Side-chain chemistry of a minibinder against a Halanaerobium DUF4911 protein

A surface that mixes greasy side chains with amides and charges sets a binder an awkward problem: covering the nonpolar atoms also takes water away from their polar neighbours, which then need new partners. This largely helical site on a DUF4911 domain-containing protein from Halanaerobium is such a surface.

The target sequence, possibly one domain of the protein, is: MENTLKLRYKVDPKQINYIDMIIKAYEGIGIVNVDHDKKGEIWIDVTRGTKKEVKAVMEDLGKQFTVELISEP

The starting minibinder, 90 residues long, is: SRKKRFLLEVGEFLKDLYKDSKNRKARALAKRMVRVAKKAMTADNKRLLRYATEFERLLERVDDRDNEEFRLLAPVALRRIRIIKRRAAQ

A model of the two together, with the target as the first chain:
Amino acid sequence: MENTLKLRYKVDPKQINYIDMIIKAYEGIGIVNVDHDKKGEIWIDVTRGTKKEVKAVMEDLGKQFTVELISEP
Amino acid sequence: SRKKRFLLEVGEFLKDLYKDSKNRKARALAKRMVRVAKKAMTADNKRLLRYATEFERLLERVDDRDNEEFRLLAPVALRRIRIIKRRAAQ
Repeated sequence: MENTLKLRYKVDPKQINYIDMIIKAYEGIGIVNVDHDKKGEIWIDVTRGTKKEVKAVMEDLGKQFTVELISEP
Repeated sequence: SRKKRFLLEVGEFLKDLYKDSKNRKARALAKRMVRVAKKAMTADNKRLLRYATEFERLLERVDDRDNEEFRLLAPVALRRIRIIKRRAAQ
């Protein structure tokens, strides 16, 4: 569906694979994309219905390692 | 399908996480989980239920409280595996 929103984060690059696995484990809340031009930058495609949940997951991960929200719509 | 691929992705992640670990139990269990996930990839719903149940039990046996990545992943992965099992049982 074309109603995806992009949450952009700066994260510890070593944790990107782990972040991807965690988001996948919640089935259907988002899709992690890596910005190959900027080290540690990712965006997560979410919907209006999953944005809040994905932000909560990322906030919780941020207690464990660097997770910085860069932008959101 | 995505549900079968999820089992394999979890198994492969844990195999890599533990490949050089001194935790021999976790390393062996992760390898078994990959083998079970591969069988699940070609399973019909009845066999998928069996393999997802076995995968779940192996994941619970890893029980590595000293590895933060495992500790955070395992509960969320188990939740999704249980959904996979319920759908396969319908």

All the structures and binding outcomes here come from computation, and none has been measured. Each design makes one substitution in the parent sequence, meaning the best binder up to that point.

What E69→K in binder helix 4 produces is tighter predicted binding. The starting design has no reliable placement on the target, so I cannot say what the glutamate touches. The lysine hydrogen-bonds to target Q15 and lies against target Y18, plausibly because it offers both a donor at its tip and a hydrocarbon stem for the ring. K69 joins the parent sequence.

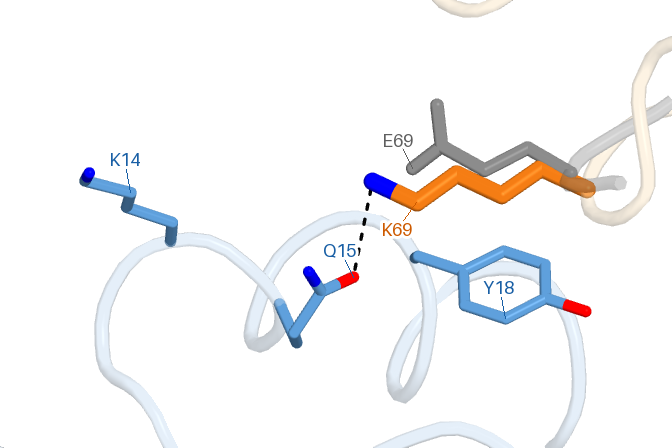
E69→K beside target K14, Q15 and Y18, with the old side chain gray, the new one orange and target residues blue. Each close-up shows one of several predicted models, with close polar atoms joined by dashes; some don't hold up in repeat predictions, and the text doesn't count them.

Against the parent sequence, F13→N in helix 1 likely loses on binding in the model. The phenylalanine rests against target Y18 and M21, and with asparagine the binder can no longer be placed with confidence. A small polar amide is presumably a poor cover for an aromatic ring and a thioether.

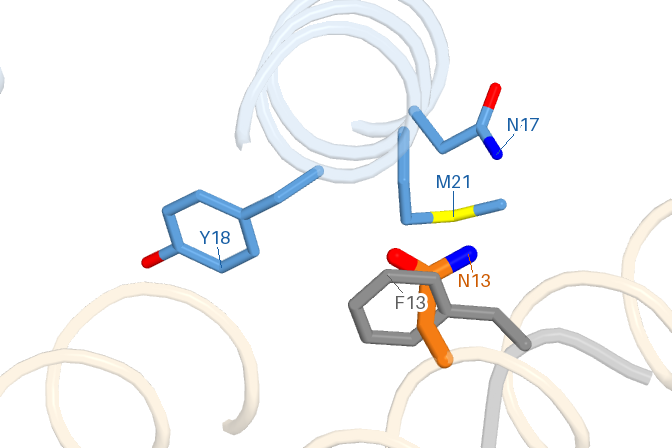
F13→N with target N17, Y18 and M21.

The way I read the prediction, F13→E is a large loss for binding. Again the ring that meets target Y18 and M21 is gone, and no dependable complex emerges. Burying a carboxylate generally costs more than burying a neutral amide, which may explain the steeper fall. F13 stays.

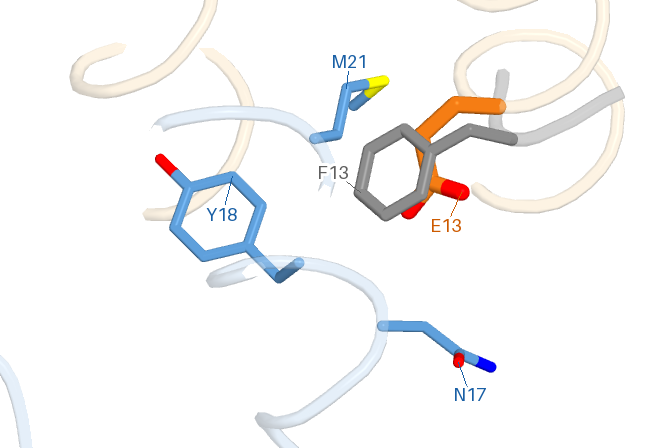
F13→E with target N17, Y18 and M21.

What R87→W in helix 4 produces is essentially unaltered predicted binding. The arginine forms a salt bridge with target E27, whereas the tryptophan finds no lasting partner. Elsewhere, binder F6 and E9 pick up target M21, and binder L72 reaches target I22. Either these gains offset the loss or the bridge is worth little. The parent keeps R87.

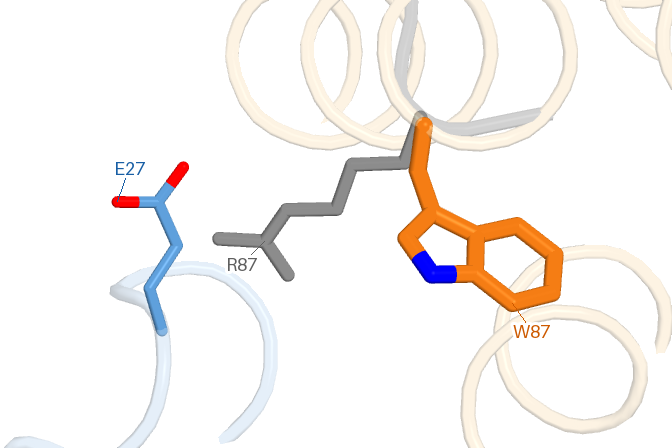
R87→W and target E27.

Against the parent sequence, F13→I is predicted to lose heavily. Isoleucine is hydrophobic, yet the binder again lacks a well-defined position. I infer that greasiness alone is insufficient here: target Y18 and M21 seem to need the reach and flat face of the ring, which a shorter, branched side chain cannot supply.

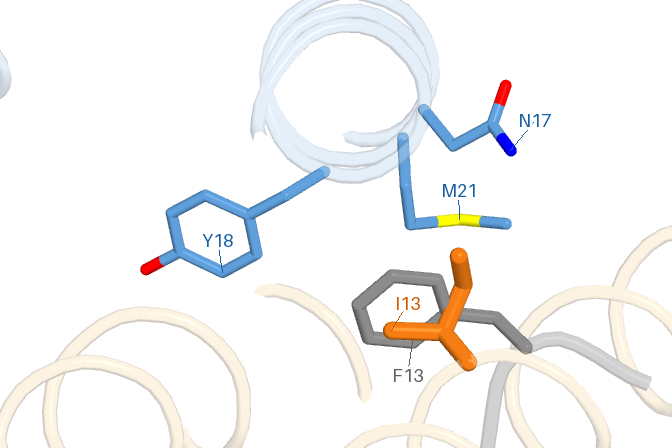
F13→I beside target N17, Y18 and M21.

As I see it, E68→Q in helix 4 is a non-event for modelled binding. Both side chains lean on target Q64, so the negative charge appears dispensable. Binder F6 gains target M21 and binder L72 gains target I22, while binder R80 lets go of target A25, with no net benefit. The substitution is not carried forward.

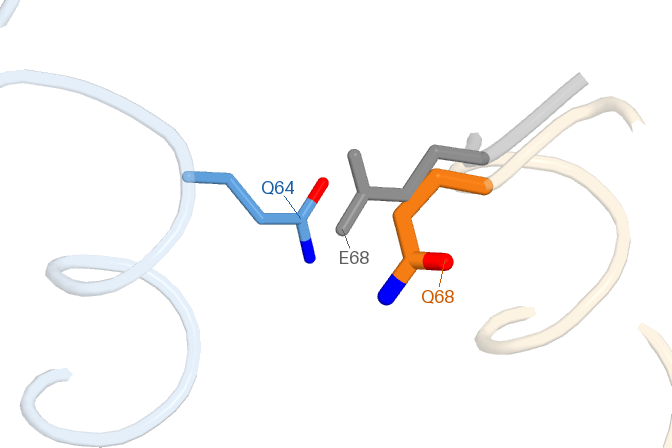
E68→Q and target Q64.

What R80→V in helix 4 produces is much weaker predicted binding. The arginine hydrogen-bonds to the backbone of target K24 and runs alongside target A25 and E27. With valine, the binder's placement becomes uncertain. Valine has neither the length nor a side-chain donor to reach that backbone, and either deficit could matter.

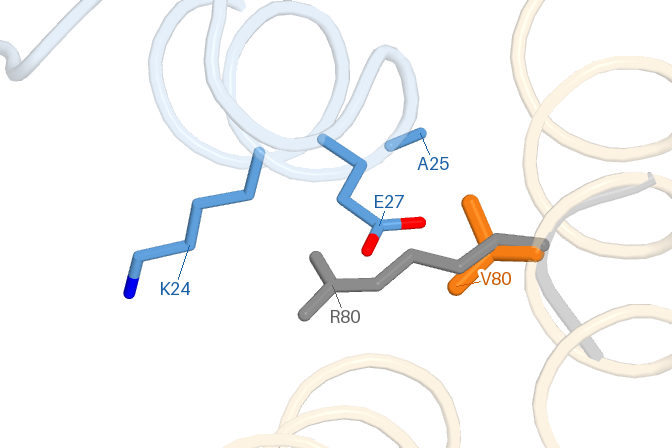
R80→V laid onto the earlier design's pose, with target K24, A25 and E27.

Against the parent sequence, L72→T in helix 4 wins by a wide margin on predicted binding. The leucine simply touches target Q64. The threonine hydrogen-bonds to target Y18 and Q64 and fits against target I22, while binder F6 and E9 both gain contact with target M21. Threonine seems well matched to this mixed spot, with a hydroxyl for the polar groups and a methyl for the nonpolar surface. T72 joins K69 in the parent sequence.

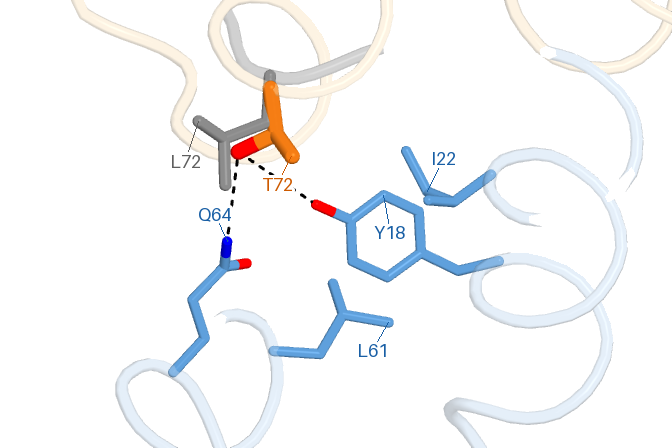
L72→T among target Y18, I22, L61 and Q64.

To my eye, F6→V in helix 1 is a large loss for computed binding. The phenylalanine spans target M21 and A25, but valine only grazes M21. Binder E9 also stops nestling against target K24, and binder T72 loses target I22, suggesting that a shorter side chain here unsettles the seating of both helices.

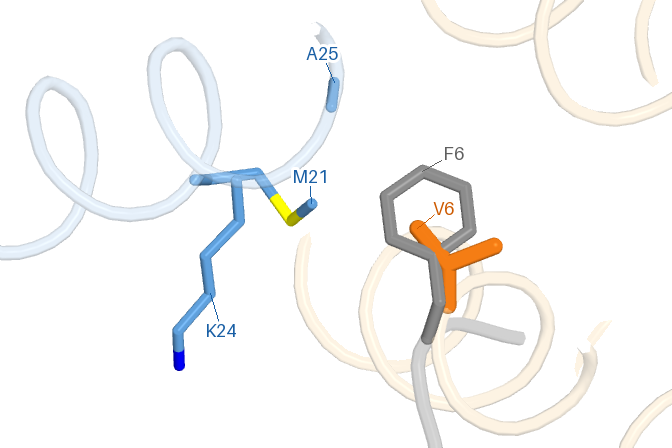
F6→V with target M21, K24 and A25.

What E68→F produces is far weaker binding in the model. The phenylalanine touches target Q64 just as the glutamate does, so the contacts do not explain the drop. A bulky nonpolar ring may be ill suited to a position whose partner is an amide, but that is conjecture.

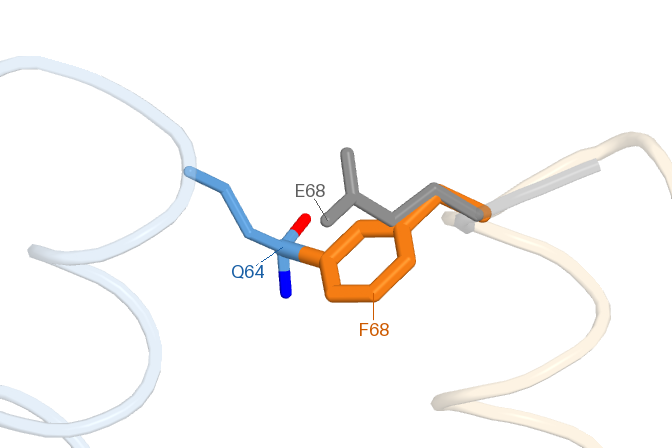
E68→F and target Q64.

Against the parent sequence, E9→Q in helix 1 is expected to lose badly on binding. The glutamate lies along target M21 and K24 and forms a salt bridge with that lysine. Glutamine keeps the packing but gives up the bridge. Binder F6 and V10 lose target M21, and binder T72 loses its hydrogen bond to target Y18, although binder K69 gains a backbone hydrogen bond with that tyrosine. Since the two side chains are so alike in shape, charge is the likely cause.

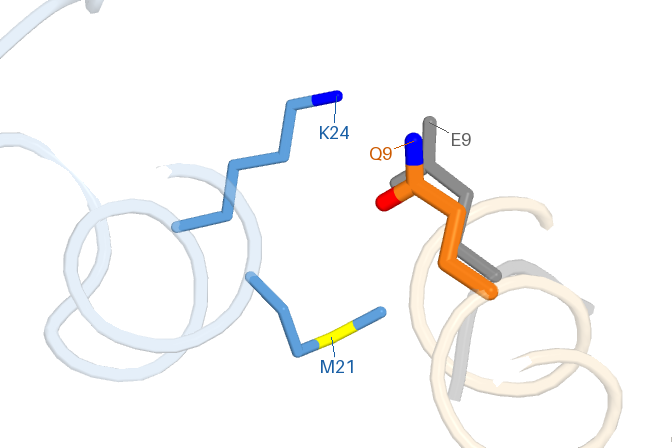
E9→Q beside target M21 and K24.

The way I see it, E68→R leaves predicted binding about where it was. Arginine preserves the contact with target Q64 despite reversing the charge. Taken with the glutamine result, this suggests that the position accepts flexible polar side chains whatever their charge. The parent retains E68.

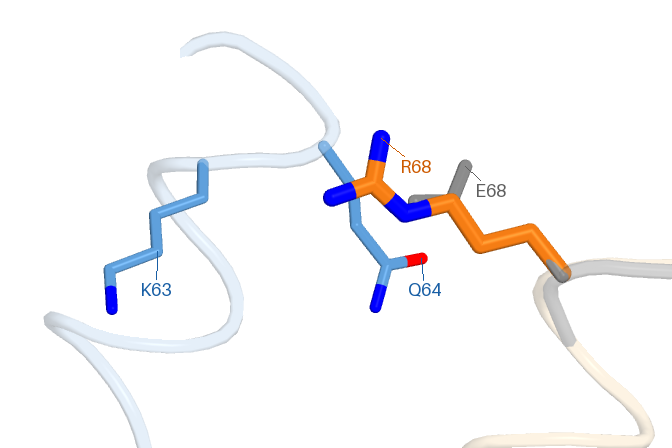
E68→R with target K63 and Q64.

What V76→P in helix 4 produces is tighter modelled binding. Proline sits against target A25 and Y26, as valine does, and the new contact is elsewhere, between binder F6 and target K24. Proline usually strains a helix because it lacks a backbone NH. Here its compact ring, or a small bend, may improve the fit, though the contacts do not establish that. P76 is carried forward.

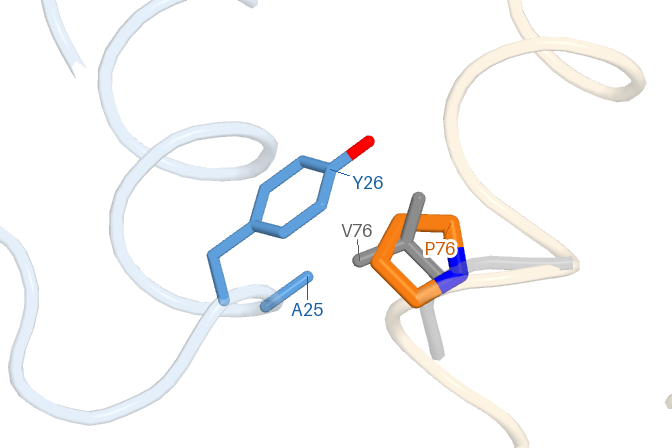
V76→P beside target A25 and Y26.

Against this parent sequence, F6→N loses a great deal of predicted binding. The phenylalanine now covers target M21, K24 and A25, whereas asparagine makes no persistent contact. Binder T72 gains some packing against target Y18, evidently too little to compensate. As with valine, the probable trouble is the removal of a broad nonpolar face.

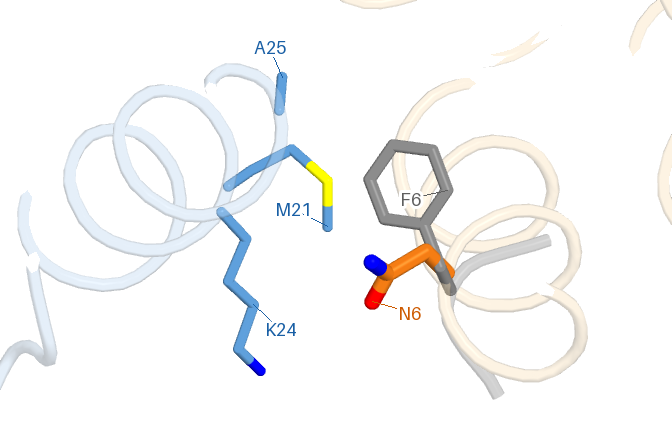
F6→N with target M21, K24 and A25.

I read L73→Q in helix 4 as a severe loss for predicted binding. The leucine nestles against target M21 and I22, and the glutamine variant has no trustworthy bound arrangement. The side chains are similar in size, so I suspect the cost lies in pressing an amide onto a hydrophobic patch with no good hydrogen-bond partner.

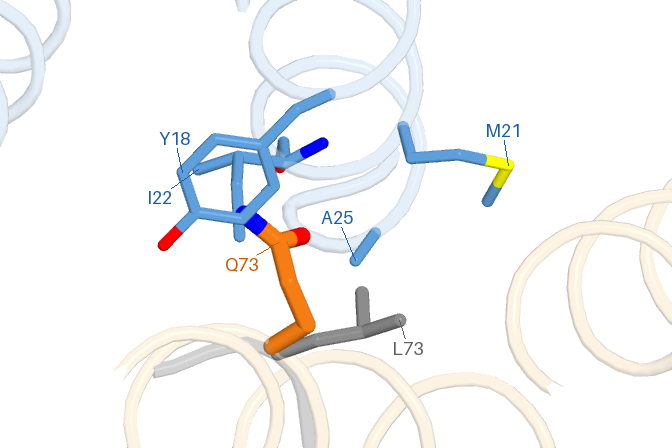
L73→Q laid onto the earlier design's pose, with target Y18, M21, I22 and A25.

What E9→I produces is much weaker computed binding. Isoleucine still meets target M21 and K24 but cannot form the salt bridge. Binder F6 loses target M21, and binder T72 loses both its hydrogen bond to target Y18 and its contact with target I22. A polar and a nonpolar replacement thus fare alike, strengthening the case for the carboxylate.

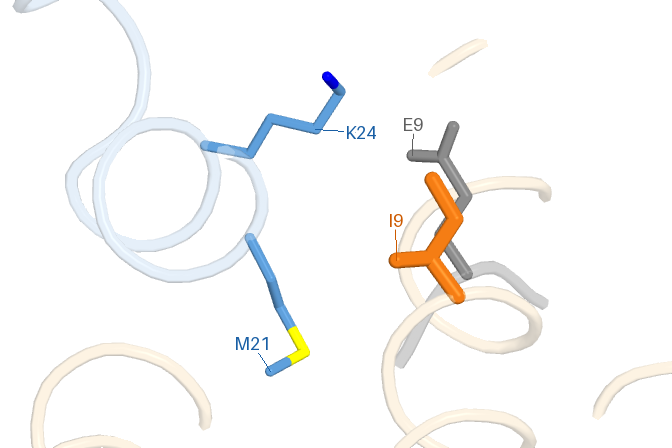
E9→I beside target M21 and K24.

Against the parent sequence, E68→Y is predicted to lose on binding. Contact with target Q64 persists, so again the contacts offer no explanation. The loss is milder than with phenylalanine, which would fit a position that dislikes aromatic rings but is somewhat more forgiving of one bearing a hydroxyl.

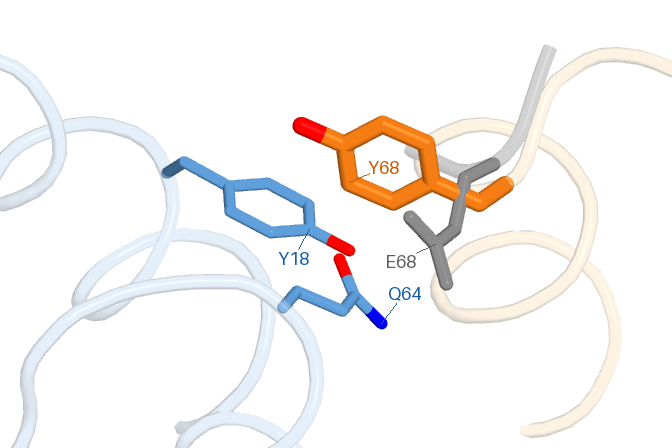
E68→Y with target Y18 and Q64.

The best design overall combines E69→K, L72→T and V76→P. It ranks far above the starting design, and its interface is predicted with confidence.

Its sequence is: SRKKRFLLEVGEFLKDLYKDSKNRKARALAKRMVRVAKKAMTADNKRLLRYATEFERLLERVDDRDNEKFRTLAPPALRRIRIIKRRAAQ

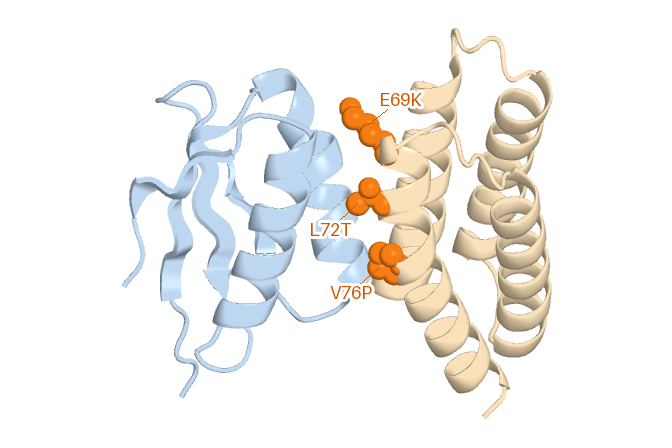
The whole final complex, with the target pale blue, the binder pale orange and the side chains that differ from the start as orange spheres.

What the predictions favor is a nonpolar cover over target Y18, M21, I22 and A25, supplied by binder helices 1 and 4. Binder positions 6 and 13 do best with phenylalanine, and position 73 with leucine, while binder V10 adds an untested contact with target M21. At binder position 76, proline is preferred to valine against target A25 and Y26.

Around that cover, the predictions favor polar groups matched to particular partners: glutamate at binder position 9 for target K24, lysine at 69 for target Q15 and Y18, threonine at 72 for target Y18 and Q64, and arginine at 80 for the target K24 backbone. In the final design that arginine also forms a salt bridge with target E27. The bridge from binder R87 to the same glutamate appears more negotiable, and binder position 68 accepts glutamate, glutamine or arginine. The changes to avoid, on this modelled evidence, are polar side chains in the hydrophobic centre, short branched replacements for the phenylalanines or for binder R80, loss of the charge at binder position 9, and aromatic rings at binder position 68.